# Side-chain replacements in a nanobody against a YjcQ family protein

The target was a YjcQ family protein from Lentibacillus, possibly a single domain of it.

Target sequence: MGFSRRKLRYSIIKEFDKGERPTHETFGVNQEDYVKFLRELQDDGYITGITFTKTSLLGRPRPTPLGEKYVDENSPLARSYRTAKELRDWIRL

Starting nanobody, numbered sequentially along the chain: EVQLVESGGGVVQPGGSLRLSCVASRIISNGYVMAWYRQTPGNQRDWLATIHSDGSINYADSVKGRFTVSRDNAKNTVYLQMNSLRPEDTALYYCRDSDNDYWGQGTLVTVSS

Folding the sequences together gives this model.
């Protein structure tokens, strides 16, 4: 199942900025891929606050200033995101 | 479609320096978030650094202060300057287009006496 990495990044950052706690089901991706993507987002510097254990994700995920800049400055994704009914459909390729 | 080609790997002594290049063969549309990784045999690829579209850079703790990323947008090229190299830095080095999930084939760096 293919998804847009740019849209998934956008939606995760926005959901965390709103204080939401989405799961892999929110985005229609399998759990392993979701965890890998979260690790990549944190490595890349878009989000922070996650501790990755063998069995779980701990902590309070939140955007970094870089993550906030990404979503604030991405007007095409912002316009499209506002009209999406389901994030799983919106990110799908 | 884009191809990424790493170059600049080689054999250096401990304490030495190398500069790696990653050239994109075509324009990378909206995907100018580029990252460097490395891999040793039998292990997963380790993240080293990411350079974002605005030029900001995030580094792994293991390489901060020794490695520097830069980019020349006109040449579609990202660089990795590696200083104070150690035997532990011996690995196959990859660049990645993080937006589109493209990987290069890698360039080998060997740090040995």
């Amino acid at each position: 199942m293919g998804f847009s990495r740019r849209k998934l990044r956008y939606s995760i950052i926005k959901e965390f900025d709103k204080g939401e706690r989405p799961t892999h089901e929110t985005f229609g991706v399998n759990q392993e891929d979701y965890v890998k993507f979260l690790r990549e987002l944190q490595d890349d510097g878009y989000i922070t606050g996650i501790t990755f254990t063998k069995t779980s994700l701990l902590g309070r995920p939140r955007p970094t200033p870089l993550g906030e800049k990404y979503v604030d400055e991405n007007s095409p994704l912002a316009r499209s995101y506002r009209t999406a009914k389901e994030l799983r459909d919106w990110i799908r390729l | 479609e884009v191809q990424l080609v790493e170059s600049g790997g080689g054999v250096v002594q401990p304490g030495g320096s190398l500069r790696l290049s990653c050239v994109a063969s075509r324009i990378i549309s909206n995907g100018y978030v580029m990252a460097w990784y490395r891999q040793t045999p039998g292990n997963q690829r380790d993240w080293l650094a990411t350079i974002h579209s605005d030029g900001s850079i995030n580094y792994a703790d293991s390489v901060k202060g020794r490695f520097t990323v830069s980019r020349d947008n006109a040449k579609n090229t990202v660089y990795l300057q590696m200083n104070s190299l150690r035997p532990e830095d011996t690995a196959l080095y990859y660049c990645r287009d993080s937006d589109n999930d493209y990987w290069g084939q890698g360039t080998l760096v060997t740090v040995s006496s």

All structures and binding changes described here were computed, and none was measured.

## Arg96 to His and Asp101 to Asn

Introduced into the starting binder, Arg96 to His and Asp101 to Asn were a predicted setback for binding. In the binder's CDR3 loop, Arg96 had formed a salt bridge with the target's Glu40, despite lying near the positive Arg5. The shorter, mostly neutral histidine only grazed both. Asn101 rested against Arg5 as the aspartate had, while the binder's Asn58 lost its hydrogen bond to the backbone of target Asp43. The missing salt bridge was a plausible cause, and the starting binder remained the best design so far.

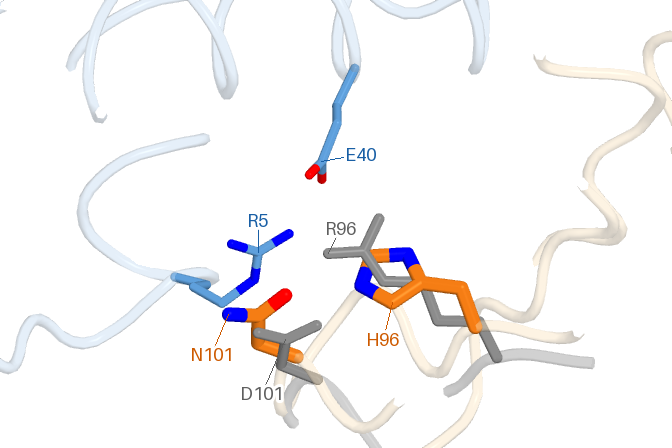
Arg96 to His and Asp101 to Asn near target Arg5 and Glu40, with old side chains in gray, new ones in orange and target residues in blue. Throughout, dashed lines are the polar contacts of just the one model drawn; the text follows the consensus of the predictions, so the two can differ.

## Asp99 to Glu

For Asp99 to Glu, the predicted binding outlook was strongly negative. Asp99, in CDR3, had lain against the target's Arg6 and formed salt bridges with both Arg6 and Arg9, neighbors on a helix. Glutamate kept only the bridge to Arg9. The binder also lost Ser98's backbone hydrogen bond to target Arg5 and Asn58's packing against target Asp44. Since the charge was unchanged, the extra methylene apparently spoiled the fit.

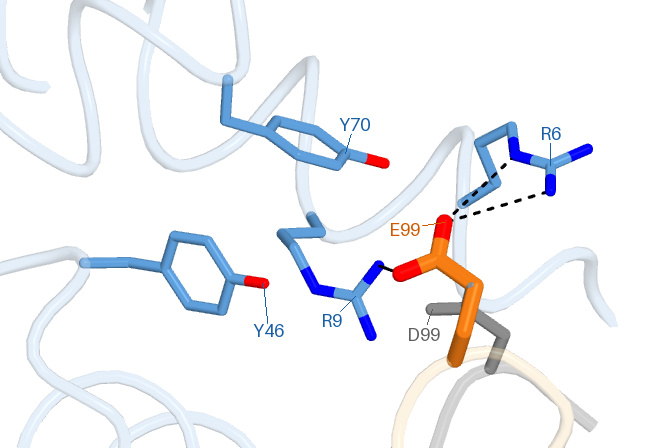
Asp99 to Glu, with target Arg6, Arg9, Tyr46 and Tyr70.

## Arg96 to Phe and Ser98 to Arg

Predicted affinity following Arg96 to Phe and Ser98 to Arg turned out far lower. The variant could not be placed reliably on the target, so its contacts were unknown. Phenylalanine could not supply the charge that had paired with target Glu40, and arginine added bulk and positive charge near target Arg5. Either could have been responsible.

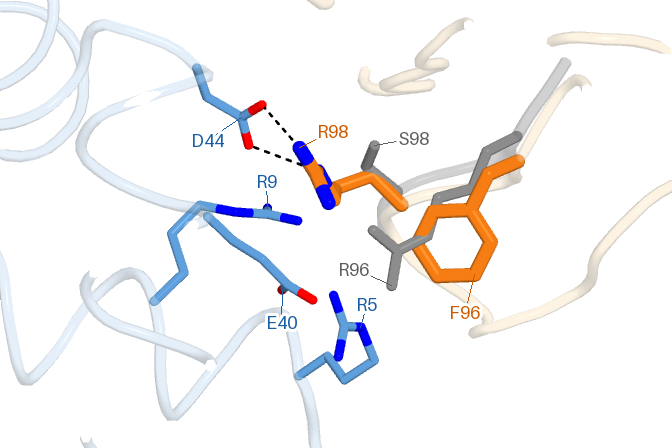
Ser98 to Arg and Arg96 to Phe, with target Arg5, Arg9, Glu40 and Asp44.

## Asp54 to Asn and Asp101 to Glu

By the prediction, Asp54 to Asn with Asp101 to Glu was a large loss for binding, and no dependable arrangement of the complex emerged. Asp54, in CDR2, had formed a salt bridge with the target's Lys69, which a neutral amide could not reproduce. The other replacement lengthened a side chain lying against target Arg5. Both were conservative on paper, and their effects could not be separated.

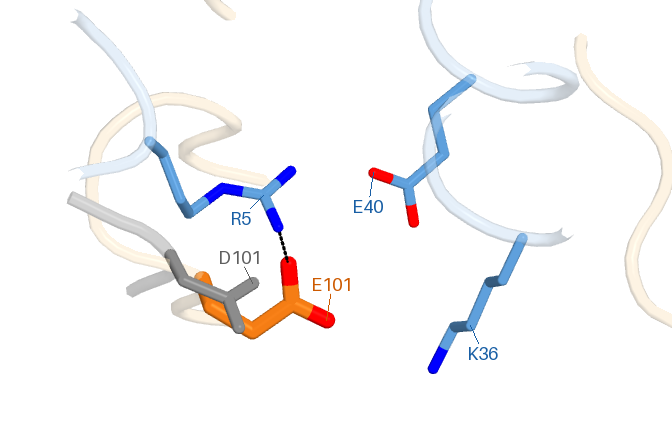
Asp101 to Glu, with target Arg5, Lys36 and Glu40.

## Ser98 to Leu and Asp99 to Gly

Together, Ser98 to Leu and Asp99 to Gly were a major predicted setback, leaving the binder's position uncertain. Glycine removed the carboxylate that had engaged target Arg6 and Arg9 and probably loosened CDR3. Leucine, meanwhile, brought a hydrophobic group into highly charged surroundings.

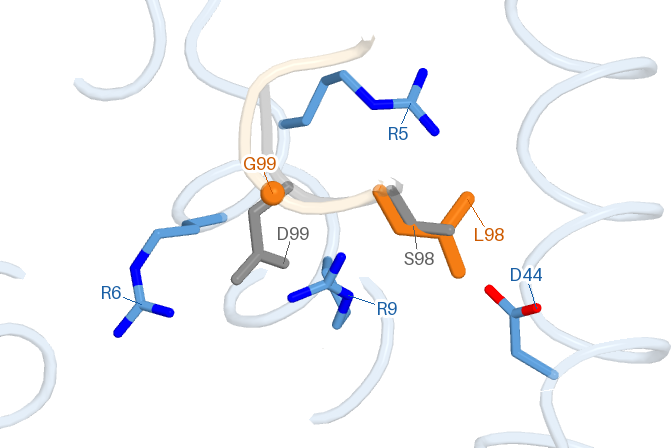
Ser98 to Leu and Asp99 to Gly laid onto the earlier design's pose, with target Arg5, Arg6, Arg9 and Asp44.

## Asn58 to Thr

The computed binding outlook for Asn58 to Thr was positive. This CDR2 residue had hydrogen-bonded to the backbone of target Asp43 and packed against Asp44. Threonine kept the packing and moved the hydrogen bond to the backbone of Asp44. Its compact, branched side chain may have suited this helix end, although the contacts alone showed no clear advantage. The variant became the best design so far.

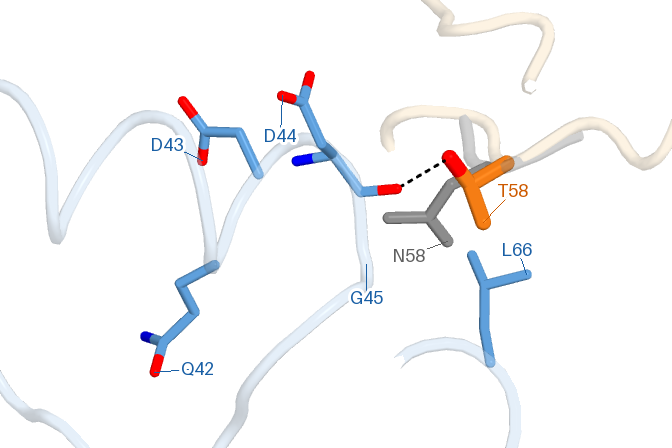
Asn58 to Thr, with target Gln42, Asp43, Asp44, Gly45 and Leu66.

## Gly31 to Leu and Ser98 to Lys

After Gly31 to Leu and Ser98 to Lys, modelled affinity came out far below that of the Thr58 design. In CDR1, the backbone of Gly31 had hydrogen-bonded to target Arg6, whereas leucine made only glancing contact. Lys98 preserved the backbone bond to target Arg5 and added packing and a salt bridge with Asp44. The loss in CDR1 may have outweighed that new pairing, and neither replacement was kept.

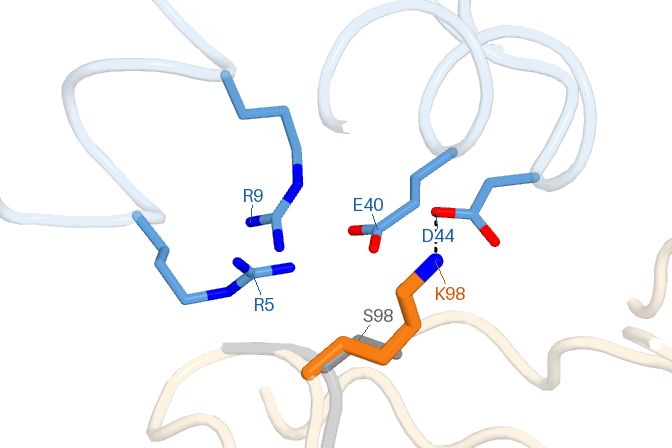
Ser98 to Lys, with target Arg5, Arg9, Glu40 and Asp44.

## Tyr32 to His and Asp99 to Tyr

The calculation made Tyr32 to His with Asp99 to Tyr a heavy loss for binding and gave no trustworthy pose. Tyr32, in CDR1, had only brushed target Arg6. Suspicion therefore fell mainly on position 99, where a large neutral ring took the place of the small acid that paired with target Arg6 and Arg9.

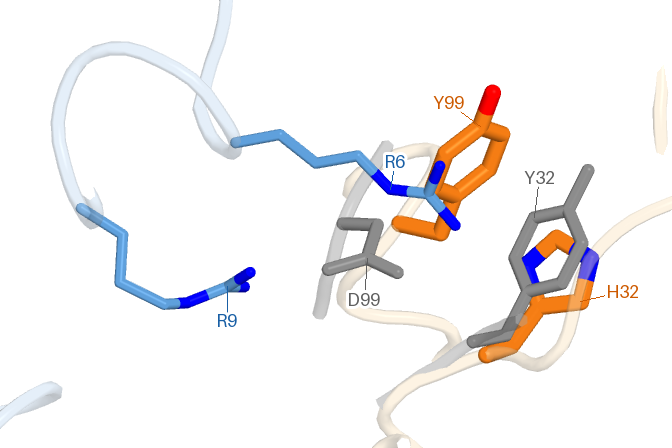
Asp99 to Tyr and Tyr32 to His laid onto the earlier design's pose, with target Arg6 and Arg9.

## Asp54 to Glu and Arg96 to Ser

Introduced together, Asp54 to Glu and Arg96 to Ser were a severe setback for predicted binding. The binder had no well-defined placement. Glutamate changed the reach of the acid facing target Lys69, and serine removed the charge facing Glu40, so salt bridges in both CDR2 and CDR3 may have suffered.

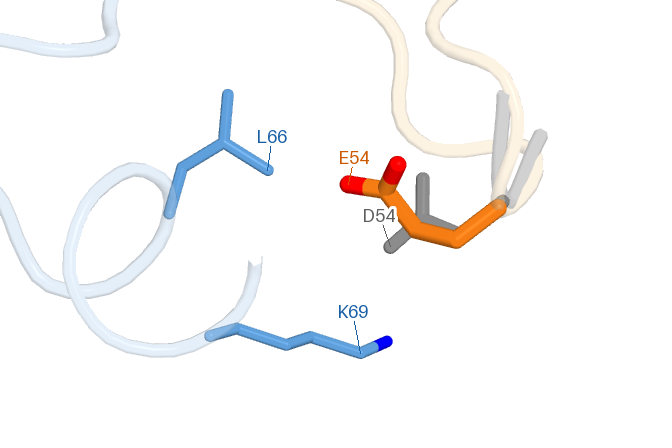
Asp54 to Glu laid onto the earlier design's pose, with target Leu66 and Lys69.

## Tyr32 to Glu

For Tyr32 to Glu, the expected binding outlook was about neutral. An acid near the target's Arg6 could in principle have formed a salt bridge, but glutamate, like tyrosine, merely skimmed it. The position seemed too peripheral for the charge to matter much, and the Thr58 design stayed in place.

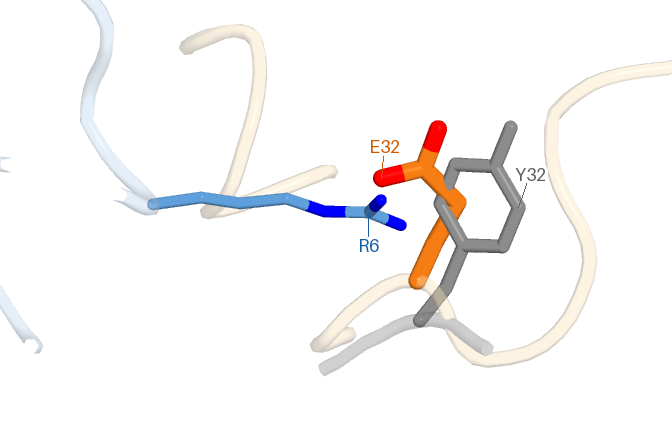
Tyr32 to Glu, with target Arg6.

## Asp99 to Thr

Computed affinity following Asp99 to Thr turned out much lower, and the complex had no convincing geometry. This single replacement isolated position 99. Threonine was similar in size and still polar, but could not form salt bridges with target Arg6 and Arg9. Together with the glutamate result, this suggested that both charge and length mattered.

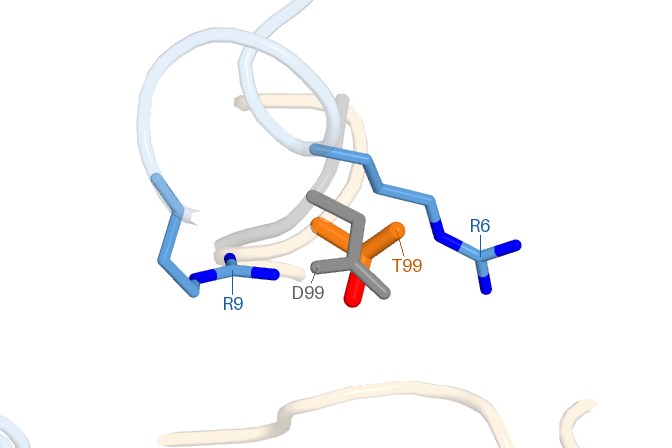
Asp99 to Thr laid onto the earlier design's pose, with target Arg6 and Arg9.

## Tyr32 to Gln and Asp54 to Tyr

As modelled, Tyr32 to Gln with Asp54 to Tyr was a large loss for binding. Gln32 remained at the fringe of target Arg6. Tyr54 gave up the salt bridge to target Lys69 and leaned against Glu73 instead. Because position 32 had tolerated glutamate, the lost charge pair was the likelier cause.

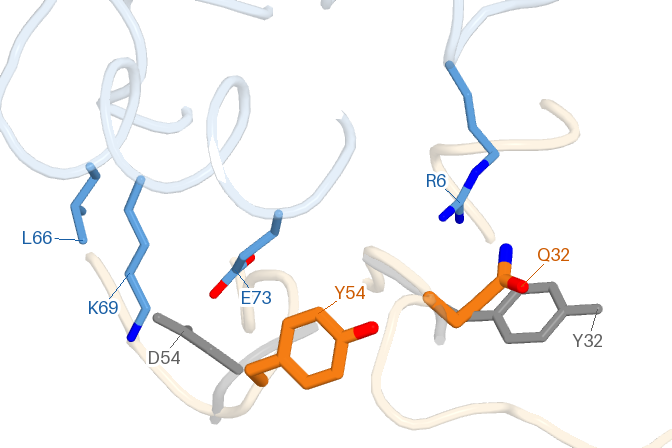
Asp54 to Tyr and Tyr32 to Gln, with target Arg6, Leu66, Lys69 and Glu73.

## Thr50 to Leu and Asn100 to Val

In this binder, Thr50 to Leu and Asn100 to Val were a major predicted setback, with no reliable pose. Thr50, in CDR2, had packed against target Asp44 and hydrogen-bonded to it, while Asn100, in CDR3, had scarcely reached target Arg5. Leucine would have confronted the Asp44 carboxylate with a larger group unable to donate a hydrogen bond, though an effect of valine on the loop could not be excluded.

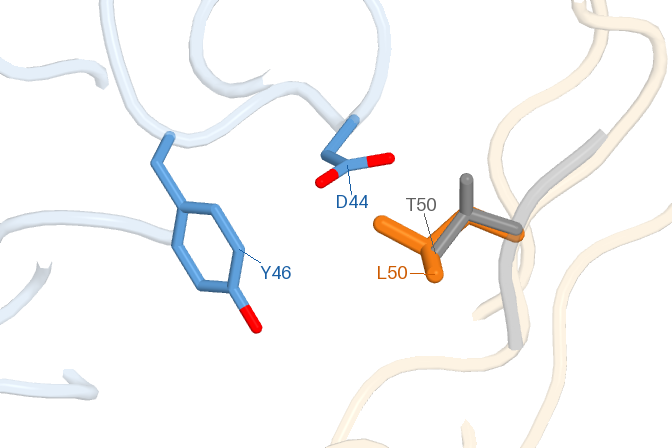
Thr50 to Leu laid onto the earlier design's pose, with target Asp44 and Tyr46.

## Ser98 to His and Asp99 to Glu

The predicted outlook for Ser98 to His with Asp99 to Glu was strongly negative, and the binder's placement was unresolved. Both replacements enlarged the CDR3 segment that had held target Arg5, Arg6 and Arg9. Glu99 had already fared badly alone, and histidine evidently did not compensate.

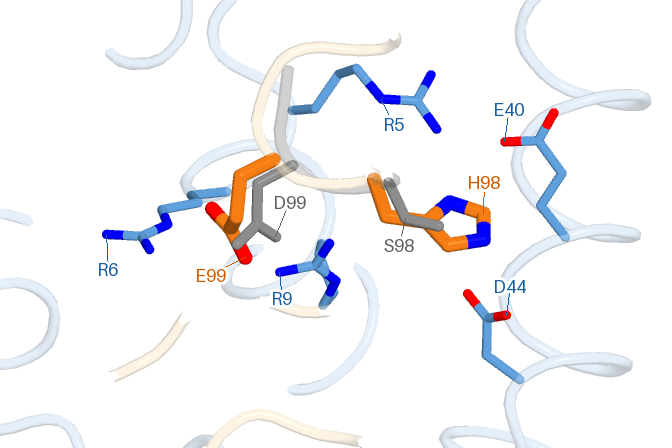
Asp99 to Glu and Ser98 to His laid onto the earlier design's pose, with target Arg5, Arg6, Arg9, Glu40 and Asp44.

## Tyr32 to Glu and Ser56 to Thr

Predicted affinity following Tyr32 to Glu and Ser56 to Thr turned out higher. Ser56, in CDR2, had hardly reached the target's Leu66, but threonine, with its added methyl group, packed against it. Glu32 made no lasting contact. The binder's Thr58 also shifted, leaving target Asp44 and hydrogen-bonding to the backbone of Asp43. Since Glu32 alone had been about neutral, the small hydrophobic contact was the likely source of the gain. Both replacements joined Thr58 in the best design so far.

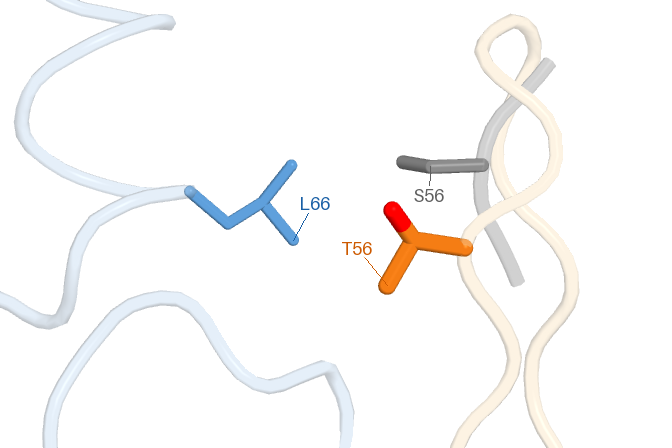
Ser56 to Thr, with target Leu66.

## Gly31 to Leu and Ser98 to Lys, with Glu32 and Thr56 present

In this background, Gly31 to Leu with Ser98 to Lys was a predicted gain for binding. Gly31 now had no persistent target contact to lose, and leucine made none. Lys98 kept the backbone bond to target Arg5, packed against Glu40 and formed salt bridges with both Glu40 and Asp44, at the price of lying near Arg5's positive charge.

The same pair had done badly earlier, when it cost a hydrogen bond to Arg6 and the lysine's only acidic partner was Asp44. Those differences plausibly explained the reversal, though neither replacement was tested alone. Both were carried forward.

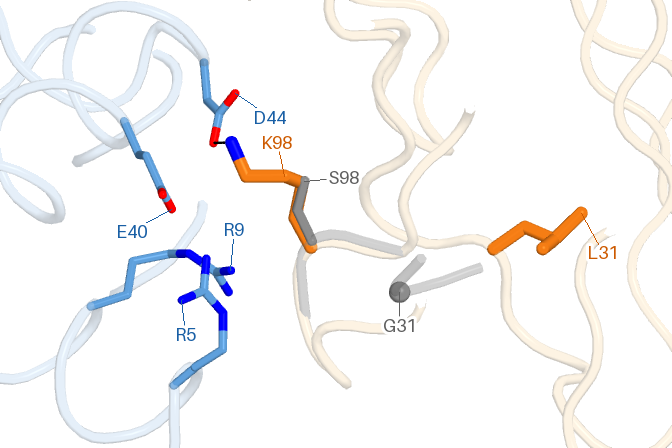
Ser98 to Lys and Gly31 to Leu, with target Arg5, Arg9, Glu40 and Asp44.

## Glu32 to Ser and Arg96 to Lys

Introduced into the Lys98 design, Glu32 to Ser and Arg96 to Lys were a large predicted setback, yielding no credible pose. Glu32 had been only marginally in contact with target Arg6. Lysine retained the charge at position 96, so the reach and forked hydrogen-bonding tip of arginine may have mattered for pairing with target Glu40. The loss of the acid at position 32 could also have contributed.

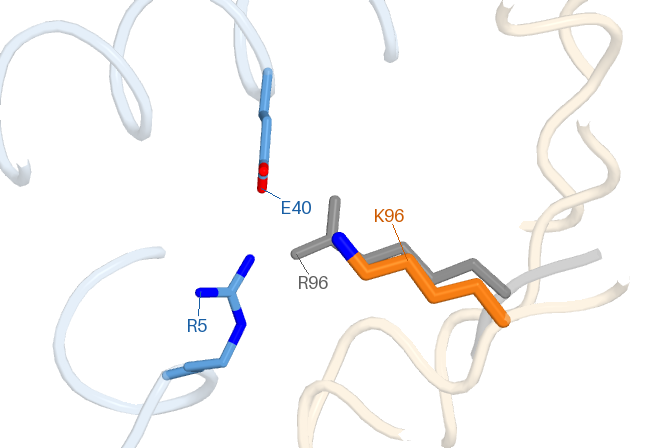
Arg96 to Lys, with target Arg5 and Glu40.

## Glu32 to Lys and Thr58 to Asn

For Glu32 to Lys with Thr58 to Asn, the modelled binding outlook was negative. Asn58 kept the hydrogen bond to the backbone of target Asp43 and regained packing against Asp44, while Lys32 had no stable contact. Elsewhere, the binder's Asp99 lost its salt bridge to Arg6, and Lys98 no longer packed against Glu40. A positive charge near the target's arginines may have disturbed CDR3, but the variant also undid a previously favorable replacement.

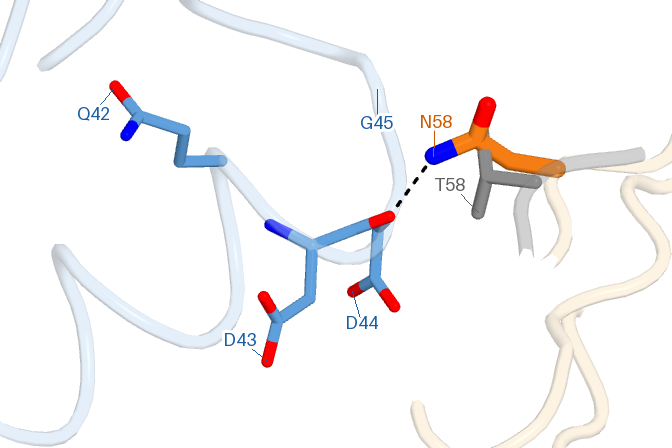
Thr58 to Asn, with target Gln42, Asp43, Asp44 and Gly45.

## Thr58 to Arg and Asp99 to Ala

Expected affinity following Thr58 to Arg and Asp99 to Ala was far lower, and the pose was indeterminate. Arginine put a long side chain where threonine had met the backbone of target Asp43. Alanine removed the salt bridges to target Arg6 and Arg9, which, judging by the other replacements of Asp99, could have accounted for the result alone.

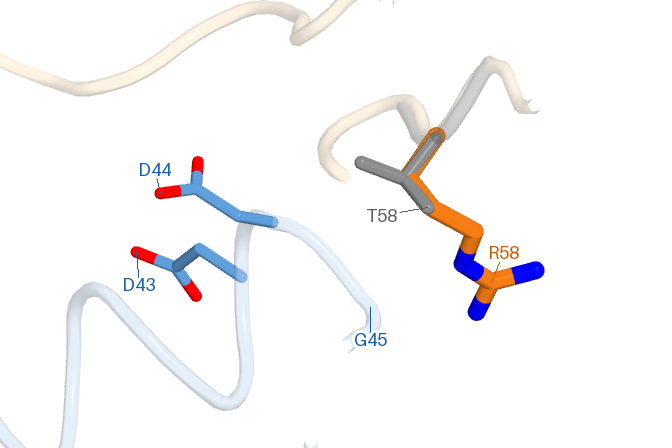
Thr58 to Arg laid onto the earlier design's pose, with target Asp43, Asp44 and Gly45.

## What the target wants from a binder

The best design overall carried Gly31 to Leu, Tyr32 to Glu, Ser56 to Thr, Asn58 to Thr and Ser98 to Lys. Its predicted binding was far better than that of the starting nanobody, and its interface was modelled with confidence.

Final sequence: EVQLVESGGGVVQPGGSLRLSCVASRIISNLEVMAWYRQTPGNQRDWLATIHSDGTITYADSVKGRFTVSRDNAKNTVYLQMNSLRPEDTALYYCRDKDNDYWGQGTLVTVSS

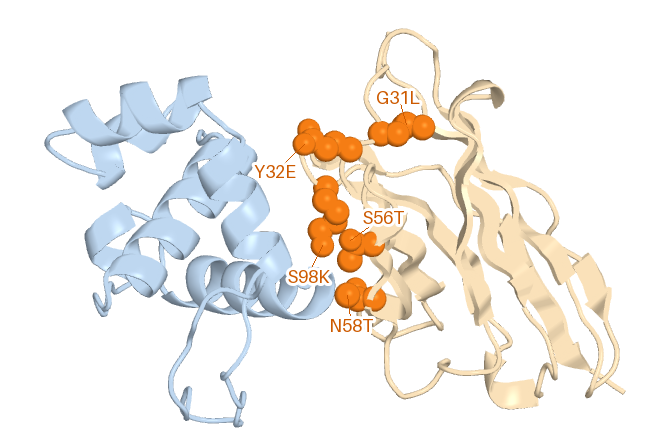
The final complex, with the target in pale blue, the binder in pale orange and side chains that differ from the start as orange spheres.

The predictions favored precisely placed charges. The binder needed a short acid, Asp99, against target Arg6 and Arg9, and every variant that replaced it did much worse. Arg96 facing Glu40 and Asp54 facing Lys69 also appeared important, although they were only changed alongside other residues. Lys98 suited target Glu40 and Asp44 when the surrounding design let it reach both.

In CDR2, the predictions favored compact threonines: Thr50 hydrogen-bonding to target Asp44, Thr56 against Leu66 and Thr58 at the backbone of Asp43. The binder's His52, against target Asp44, Tyr46 and Leu66, and its framework Trp47, against Asp43, were never varied. They completed the interface along with Asp101, which lay against target Arg5. Binder positions 31 and 32 ended with little direct role.

The predictions argued against neutralizing the salt-bridging residues, exchanging them for like-charged residues of different length, or putting bulky hydrophobic groups in place of polar contacts. They also favored judging each replacement in its current background, since the same pair could be harmful in one design and helpful in another.